# A helical minibinder against a Frankia tetratricopeptide repeat protein

Our target was a tetratricopeptide repeat protein from Frankia sp. CiP3, or possibly one domain of it: GDVETAYEIDRESFEVFRRSLGSDHPSTLACAVNLASELYAQGEFQAAHDRDVDILARSKQTSGEEHPATLVCSANLAMDLRALGRTEEAGRLHASTITQMDQTLGVEHPATRAAAGWVRSNCDIDPLPL

Our starting point was this 92-residue minibinder: SLKKSFLITLNQLLSILQQEFEELKNGSAAGLAQLVKDTEETKEESLEIFEKFFGDDTGPDSPSQNKQMEEWAENMDELIKKIKEAEAKLAN

In silico complex, binder last:
Amino acid sequence: GDVETAYEIDRESFEVFRRSLGSDHPSTLACAVNLASELYAQGEFQAAHDRDVDILARSKQTSGEEHPATLVCSANLAMDLRALGRTEEAGRLHASTITQMDQTLGVEHPATRAAAGWVRSNCDIDPLPL
Amino acid sequence: SLKKSFLITLNQLLSILQQEFEELKNGSAAGLAQLVKDTEETKEESLEIFEKFFGDDTGPDSPSQNKQMEEWAENMDELIKKIKEAEAKLAN
């Protein structure tokens, strides 16, 4: 279906970004977030989790723990953990992440509201105005 | 649409590579040689993805989108040419 096709395109695009810009480049990480969300939508929760762990680690290193992209990834990881049945771990990470999102992005920010409702957010890699 | 989103992504990638060239153009020939290789591979792989997933597209926007892809590829070729010229100047 369309979700499966989008995943295939994004996977191939991710490899282009990774080779061209490096694994830690923000645009590469944004592609990786989209891949993880597509895996999650297909019910591949362990695969989504494994990608989100790697993305989170790299985003913390390149942008910092309080950067909006890092916080979005942290919220997405909590959702992976919940889907895998790791409910107590998910709850702790989710609560901590929402507290930080409230402080840095604000309670009305779309990403904060999505995360509060346990809805995944993508990191926005487009469109850039040119 | 997936095709529109892909084209937007490619234009972002071109802009990033153009910026990397501007940062490297007075650096080393080896750094520029690597950027040539990366840019050429990016162009080739992106064209392959476009053909694989959109080559049979007959939608009403297809001619304009195919033109956008062609223009993107031309801009990548122009960038590659500029990088090679800068590399040659530094090697001498």

The site was mostly helical, with target Ile9, Val16, Phe17 and Leu21 offering hydrophobic surface alongside the charged Glu12 and Arg19. The binder's first helix ran from target Ala6 and Ile9 to Leu21 and His25, while its second covered Val16 and made salt bridges to Glu12 and Arg19.

Every structure and outcome here was computed, with nothing measured at the bench. Each candidate was built on the incumbent, the best design so far, and compared with it.

## Around target Leu21 and Glu12

For the candidate carrying L13V and L17M, the interface was predicted to bind about as well as the starting one. Binder Leu13 had rested on target Phe17 and Leu21, and valine kept both while adding Ser20. Binder Leu17 had only grazed Leu21, and methionine found no steady partner. Elsewhere, the first helix gained contacts with target Phe17, Ile125 and Asp126, while binder Thr42 let go of Val16 and Ser20. Gains and losses may have cancelled, and the start remained the incumbent.

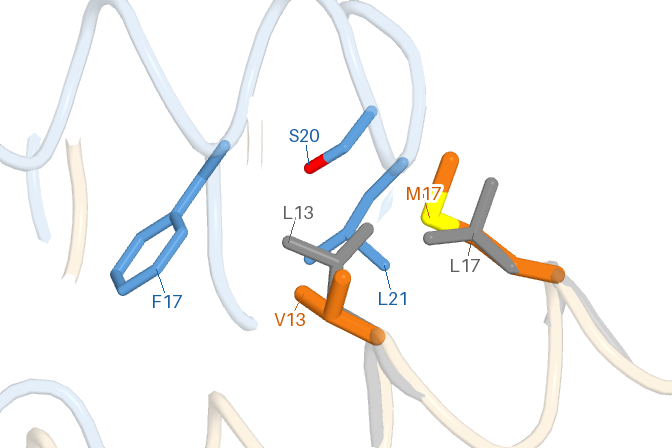
L13V and L17M by target Phe17, Ser20 and Leu21, with the old binder laid onto the new pose, old side chains gray, new ones orange and target residues blue. In every panel, a dashed line is a polar contact in that particular model; the text goes by what most predictions agree on, which may be fewer bonds.

With S15K and I49L, the complex was expected to form less readily. Binder Ser15, on the first helix, had brushed target Leu130, and Ile49, on the second, had lain against Glu12. The candidate could not be placed reliably, so its contacts could not tell us whether the added charge or the altered branching mattered.

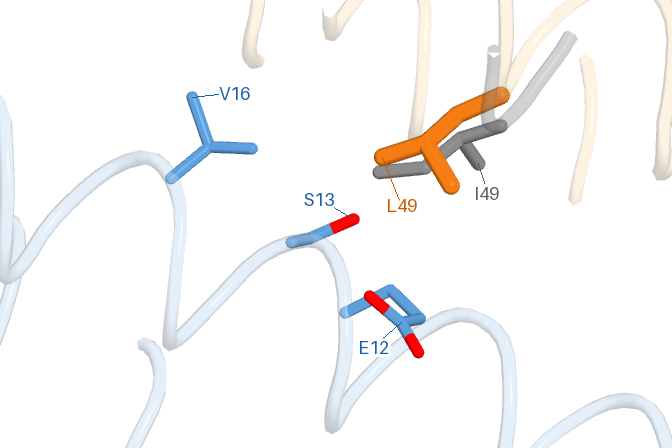
I49L beside target Glu12, Ser13 and Val16.

Under E20M and I49H, interaction with the target was predicted to be disfavoured. Methionine removed a first-helix charge that had scarcely reached target Ser20 and Leu21, and histidine put a polar ring where isoleucine had met Glu12. No dependable pose emerged to separate their effects.

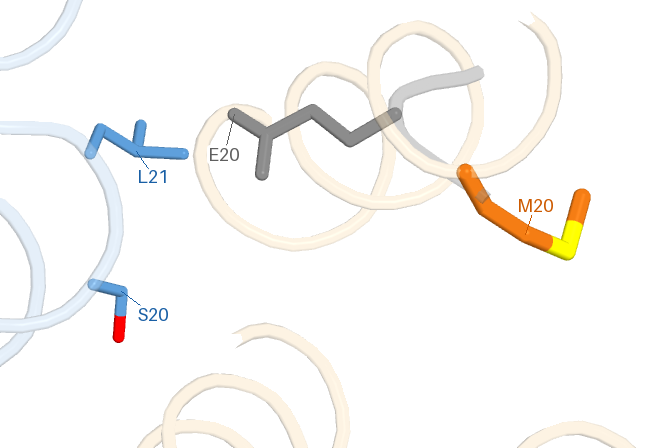
E20M near target Ser20 and Leu21, with the candidate laid onto the incumbent's pose.

After I16A, predicted binding was far better than the incumbent's. Binder Ile16, on the first helix, had touched target Leu21 and His25, whereas alanine kept only Leu21. But binder Leu17 now settled against Leu21 too, and binder Phe6 reached target Ile9. Removing bulk may have let the whole helix seat more closely. This candidate became the incumbent.

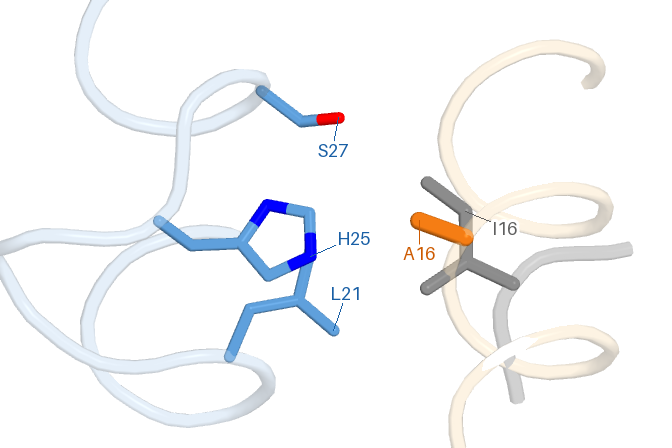
I16A with target Leu21, His25 and Ser27.

## Target Ile9, Glu12 and the region near Ile125

For the L2I and K52Q candidate, the modelled interface bound far worse. Binder Leu2, at the start of the first helix, had covered target Thr5, Ala6 and Ile9, and Lys52, on the second, had formed a salt bridge with Glu12. Neutral glutamine could not supply that charge pairing, a plausible cost, but the new pose was uncertain and neither mutation was tried alone.

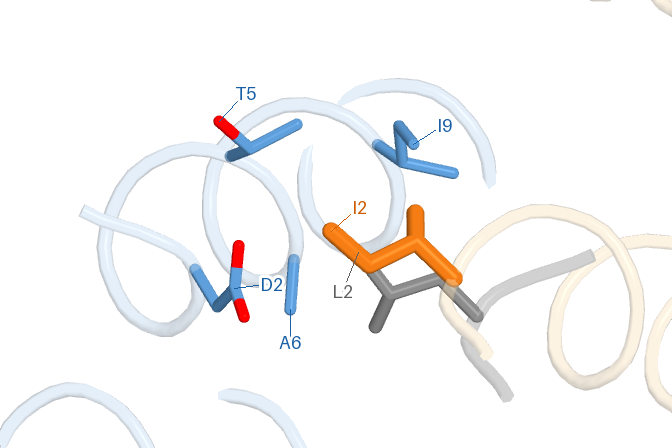
L2I among target Asp2, Thr5, Ala6 and Ile9.

When the binder took Q12L and I49Q, the complex was predicted to form far less readily. In the incumbent, binder Gln12 had leaned on target Ile125, and Ile49 on Glu12. The mutations made the first position hydrophobic and the second polar. With no trustworthy placement to inspect, either could have been responsible.

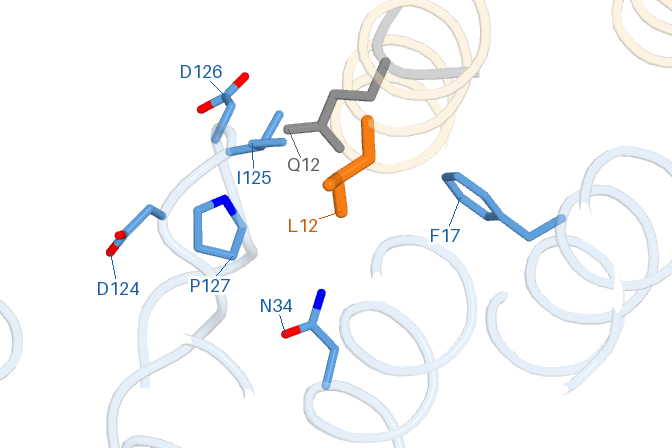
Q12L near target Phe17, Asn34 and the stretch from Asp124 to Pro127.

Under I49S and F54V, the computed interaction was strongly disfavoured. These second-helix positions had covered target Glu12 and Ile9 respectively, and both side chains became smaller. Losing nonpolar surface was a reasonable explanation, although the new arrangement was too uncertain to confirm it.

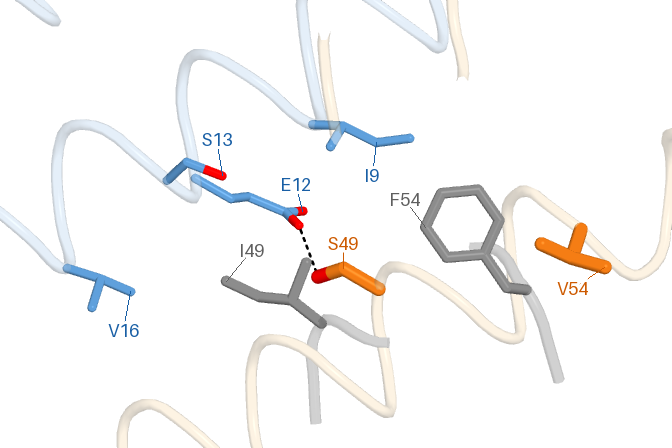
I49S and F54V with target Ile9, Glu12, Ser13 and Val16.

## Around target Phe17

Following L13K and L17I, expected binding fell far below the incumbent's. Binder Leu13 had sat on target Phe17, and binder Leu17 on target Leu21. No clear pose remained. Since valine at 13 had been tolerated in an earlier pairing, a charge on this hydrophobic patch was a natural suspect, though the reshaped side chain at 17 could have contributed.

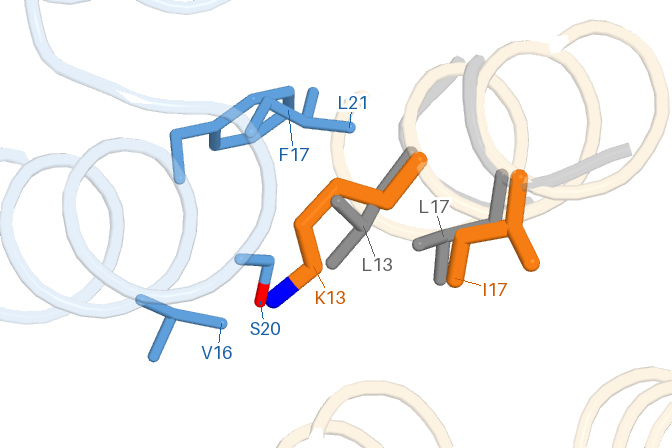
L13K and L17I laid onto the incumbent's pose, by target Val16, Phe17, Ser20 and Leu21.

For T9Y with F53M, the interface was predicted to bind far worse. The small binder Thr9 had fitted against target Phe17, while Phe53 had spread its ring across Glu8, Ile9 and Glu12. Crowding on the first helix or loss of a flat surface on the second might have hurt, but no reliable structure settled the question.

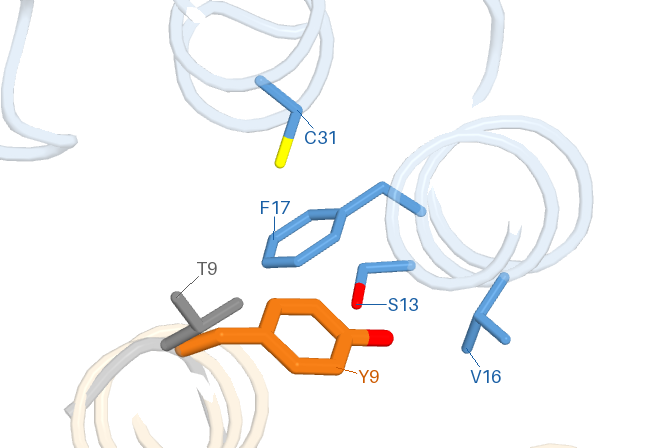
T9Y laid onto the incumbent's pose, with target Ser13, Val16, Phe17 and Cys31.

With T9M and S46Y, the modelled complex formed less readily. Methionine kept target Phe17 and added Ser13 and Ile125. On the second helix, Ser46 had hardly reached target Val16, whereas tyrosine lay against Val16 and Ser13 and hydrogen-bonded to the latter. Binder Glu45 also gained contact with Val16. So the interface gained contacts yet ranked lower, a result those contacts did not explain.

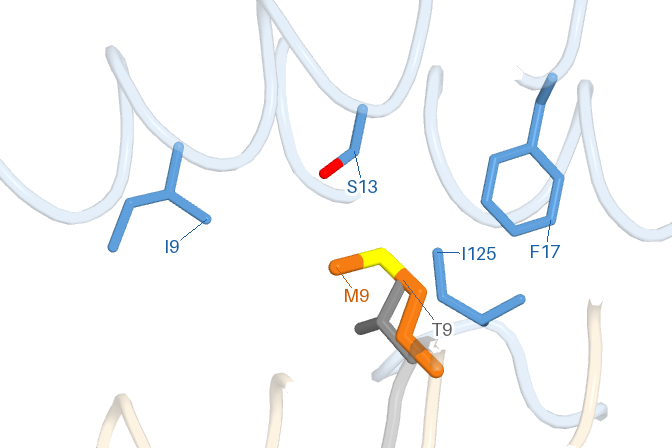
T9M with target Ile9, Ser13, Phe17 and Ile125.

## Along the binder's second helix

Under E45D, the predicted interaction was essentially unaffected. Binder Glu45 had made a salt bridge with target Arg19, and aspartate preserved it despite being a carbon shorter. The pairing apparently tolerated either reach, and the incumbent kept its glutamate.

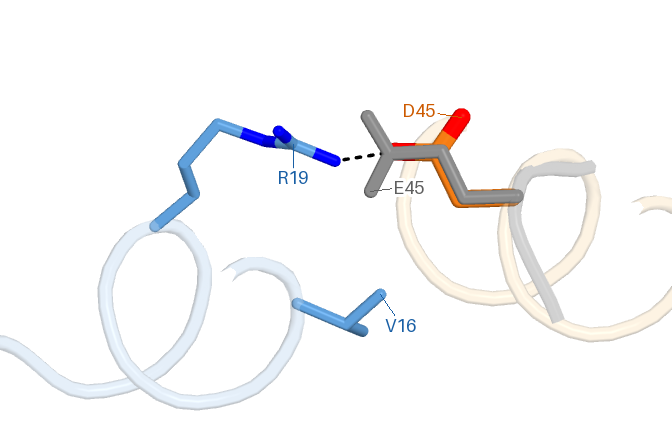
E45D beside target Val16 and Arg19.

After I49H alone, computed binding was far worse than the incumbent's. Isoleucine had rested against target Glu12, presumably along the nonpolar part of that side chain, and with histidine the binder had no well-defined placement. Here the loss belonged to position 49 itself, suggesting that a flat, polar ring suited it poorly.

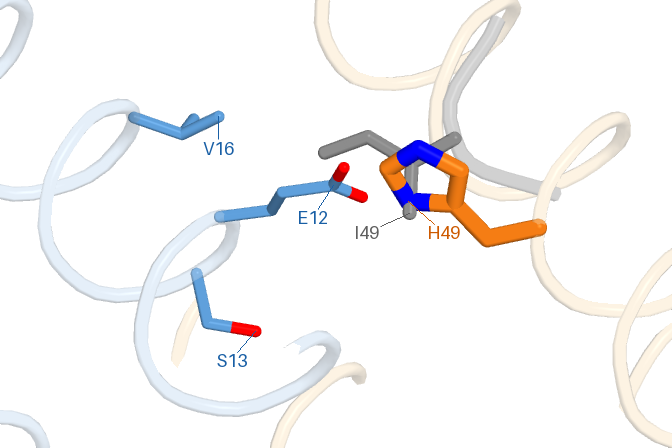
I49H with target Glu12, Ser13 and Val16.

For the I49K candidate, the interface was expected to bind far worse. Lysine might have seemed a natural partner for target Glu12, yet it yielded no convincing pose. Binder Lys52 had already been answering that charge, so the job at 49 was probably compact hydrophobic packing.

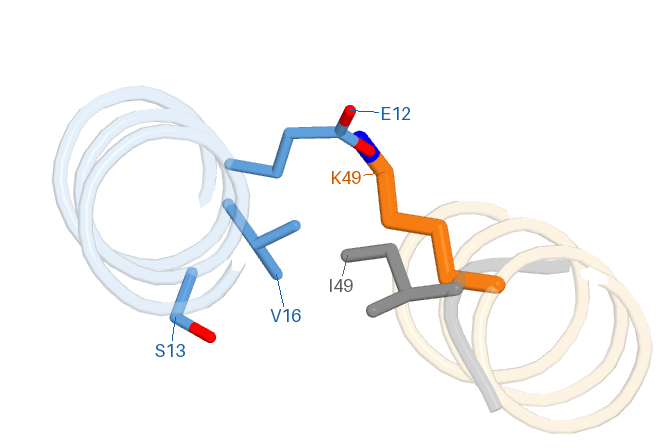
I49K laid onto the incumbent's pose, near target Glu12, Ser13 and Val16.

When the binder took T42A and F53Y, the complex was predicted to form far more readily. Alanine gave up threonine's hydrogen bond to target Ser20 and only skimmed that residue and Val16. Tyrosine kept the ring against target Ile9 and Glu12, traded Glu8 for Thr5, and added a hydrogen bond to Glu12. Binder Glu20 also came to rest on target Leu21, and binder Asp38 on Ser20. The added hydroxyl, a closer approach allowed by alanine, or both may have helped. Both mutations joined I16A in the new incumbent.

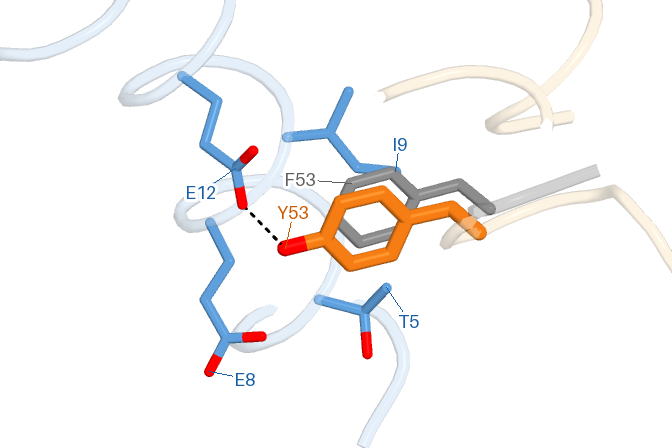
F53Y among target Thr5, Glu8, Ile9 and Glu12.

Under D38Y and I49Y, the modelled interaction was strongly disfavoured. The tyrosines met the same target residues as their predecessors, Ser20 for position 38 and Glu12 for 49, but the binder shifted. Accommodating the larger rings may have disturbed the overall fit.

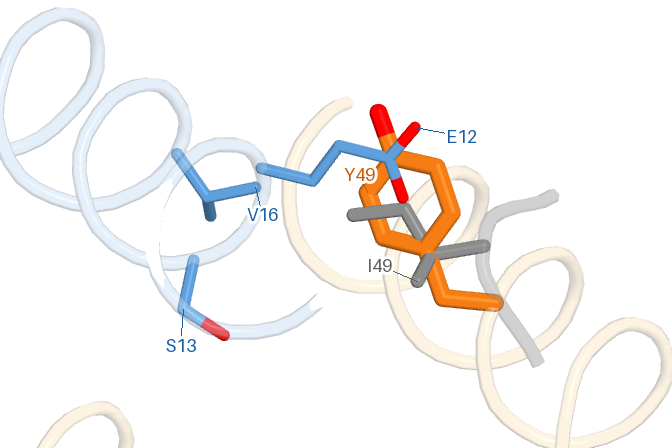
I49Y beside target Glu12, Ser13 and Val16.

After F54W, predicted binding was on par with the incumbent's. Tryptophan covered target Ile9 as phenylalanine had, while binder Phe6 lost its own contact there. The larger ring perhaps just redistributed the packing, and it was not carried forward.

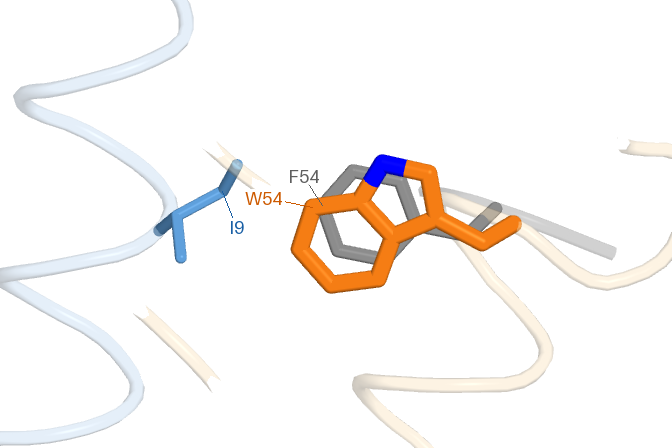
F54W next to target Ile9.

## The interface as a whole

The best design carried I16A, T42A and F53Y. Its interface was modelled with confidence, and it was predicted to bind far better than the start: SLKKSFLITLNQLLSALQQEFEELKNGSAAGLAQLVKDTEEAKEESLEIFEKYFGDDTGPDSPSQNKQMEEWAENMDELIKKIKEAEAKLAN

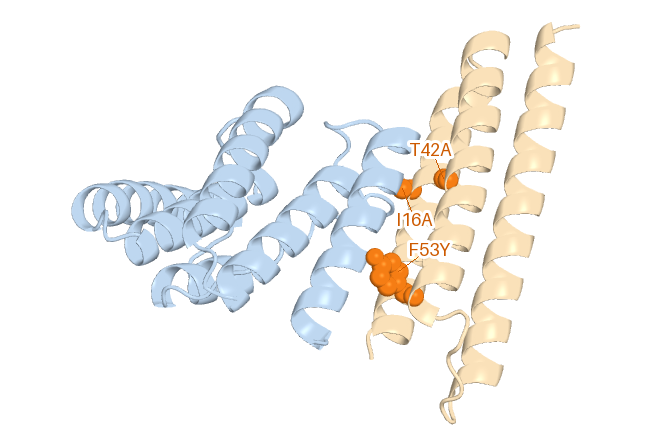
The whole final complex, with the target pale blue, the binder pale orange and side chains that differ from the start as orange spheres.

So what did this target want from a binder? On the first helix, the predictions favoured Leu2 and Phe6 over target Ile9, a small Thr9 and a hydrophobic residue at 13 against Phe17, and Leu17 against Leu21. The clearest preference there was for alanine over isoleucine at 16. Nearby, binder Glu20 hydrogen-bonded to target His25.

On the second helix, they favoured isoleucine at 49 and lysine at 52 against target Glu12, either acidic residue at 45 facing Arg19, and an aromatic ring at 54 on Ile9. Alanine at 42 and a hydrogen-bonding tyrosine at 53 were favoured as a pair.

Above all, the predictions argued against replacing binder Ile49. Every candidate that did so lost ground, and histidine and lysine each did so alone. Charge at 13, bulk at 9 or 46, and loss of charge at 52 also looked unfavourable, though only paired mutations supported those cautions. The preferred designs appeared to let both helices sit snugly, sometimes by way of a smaller side chain.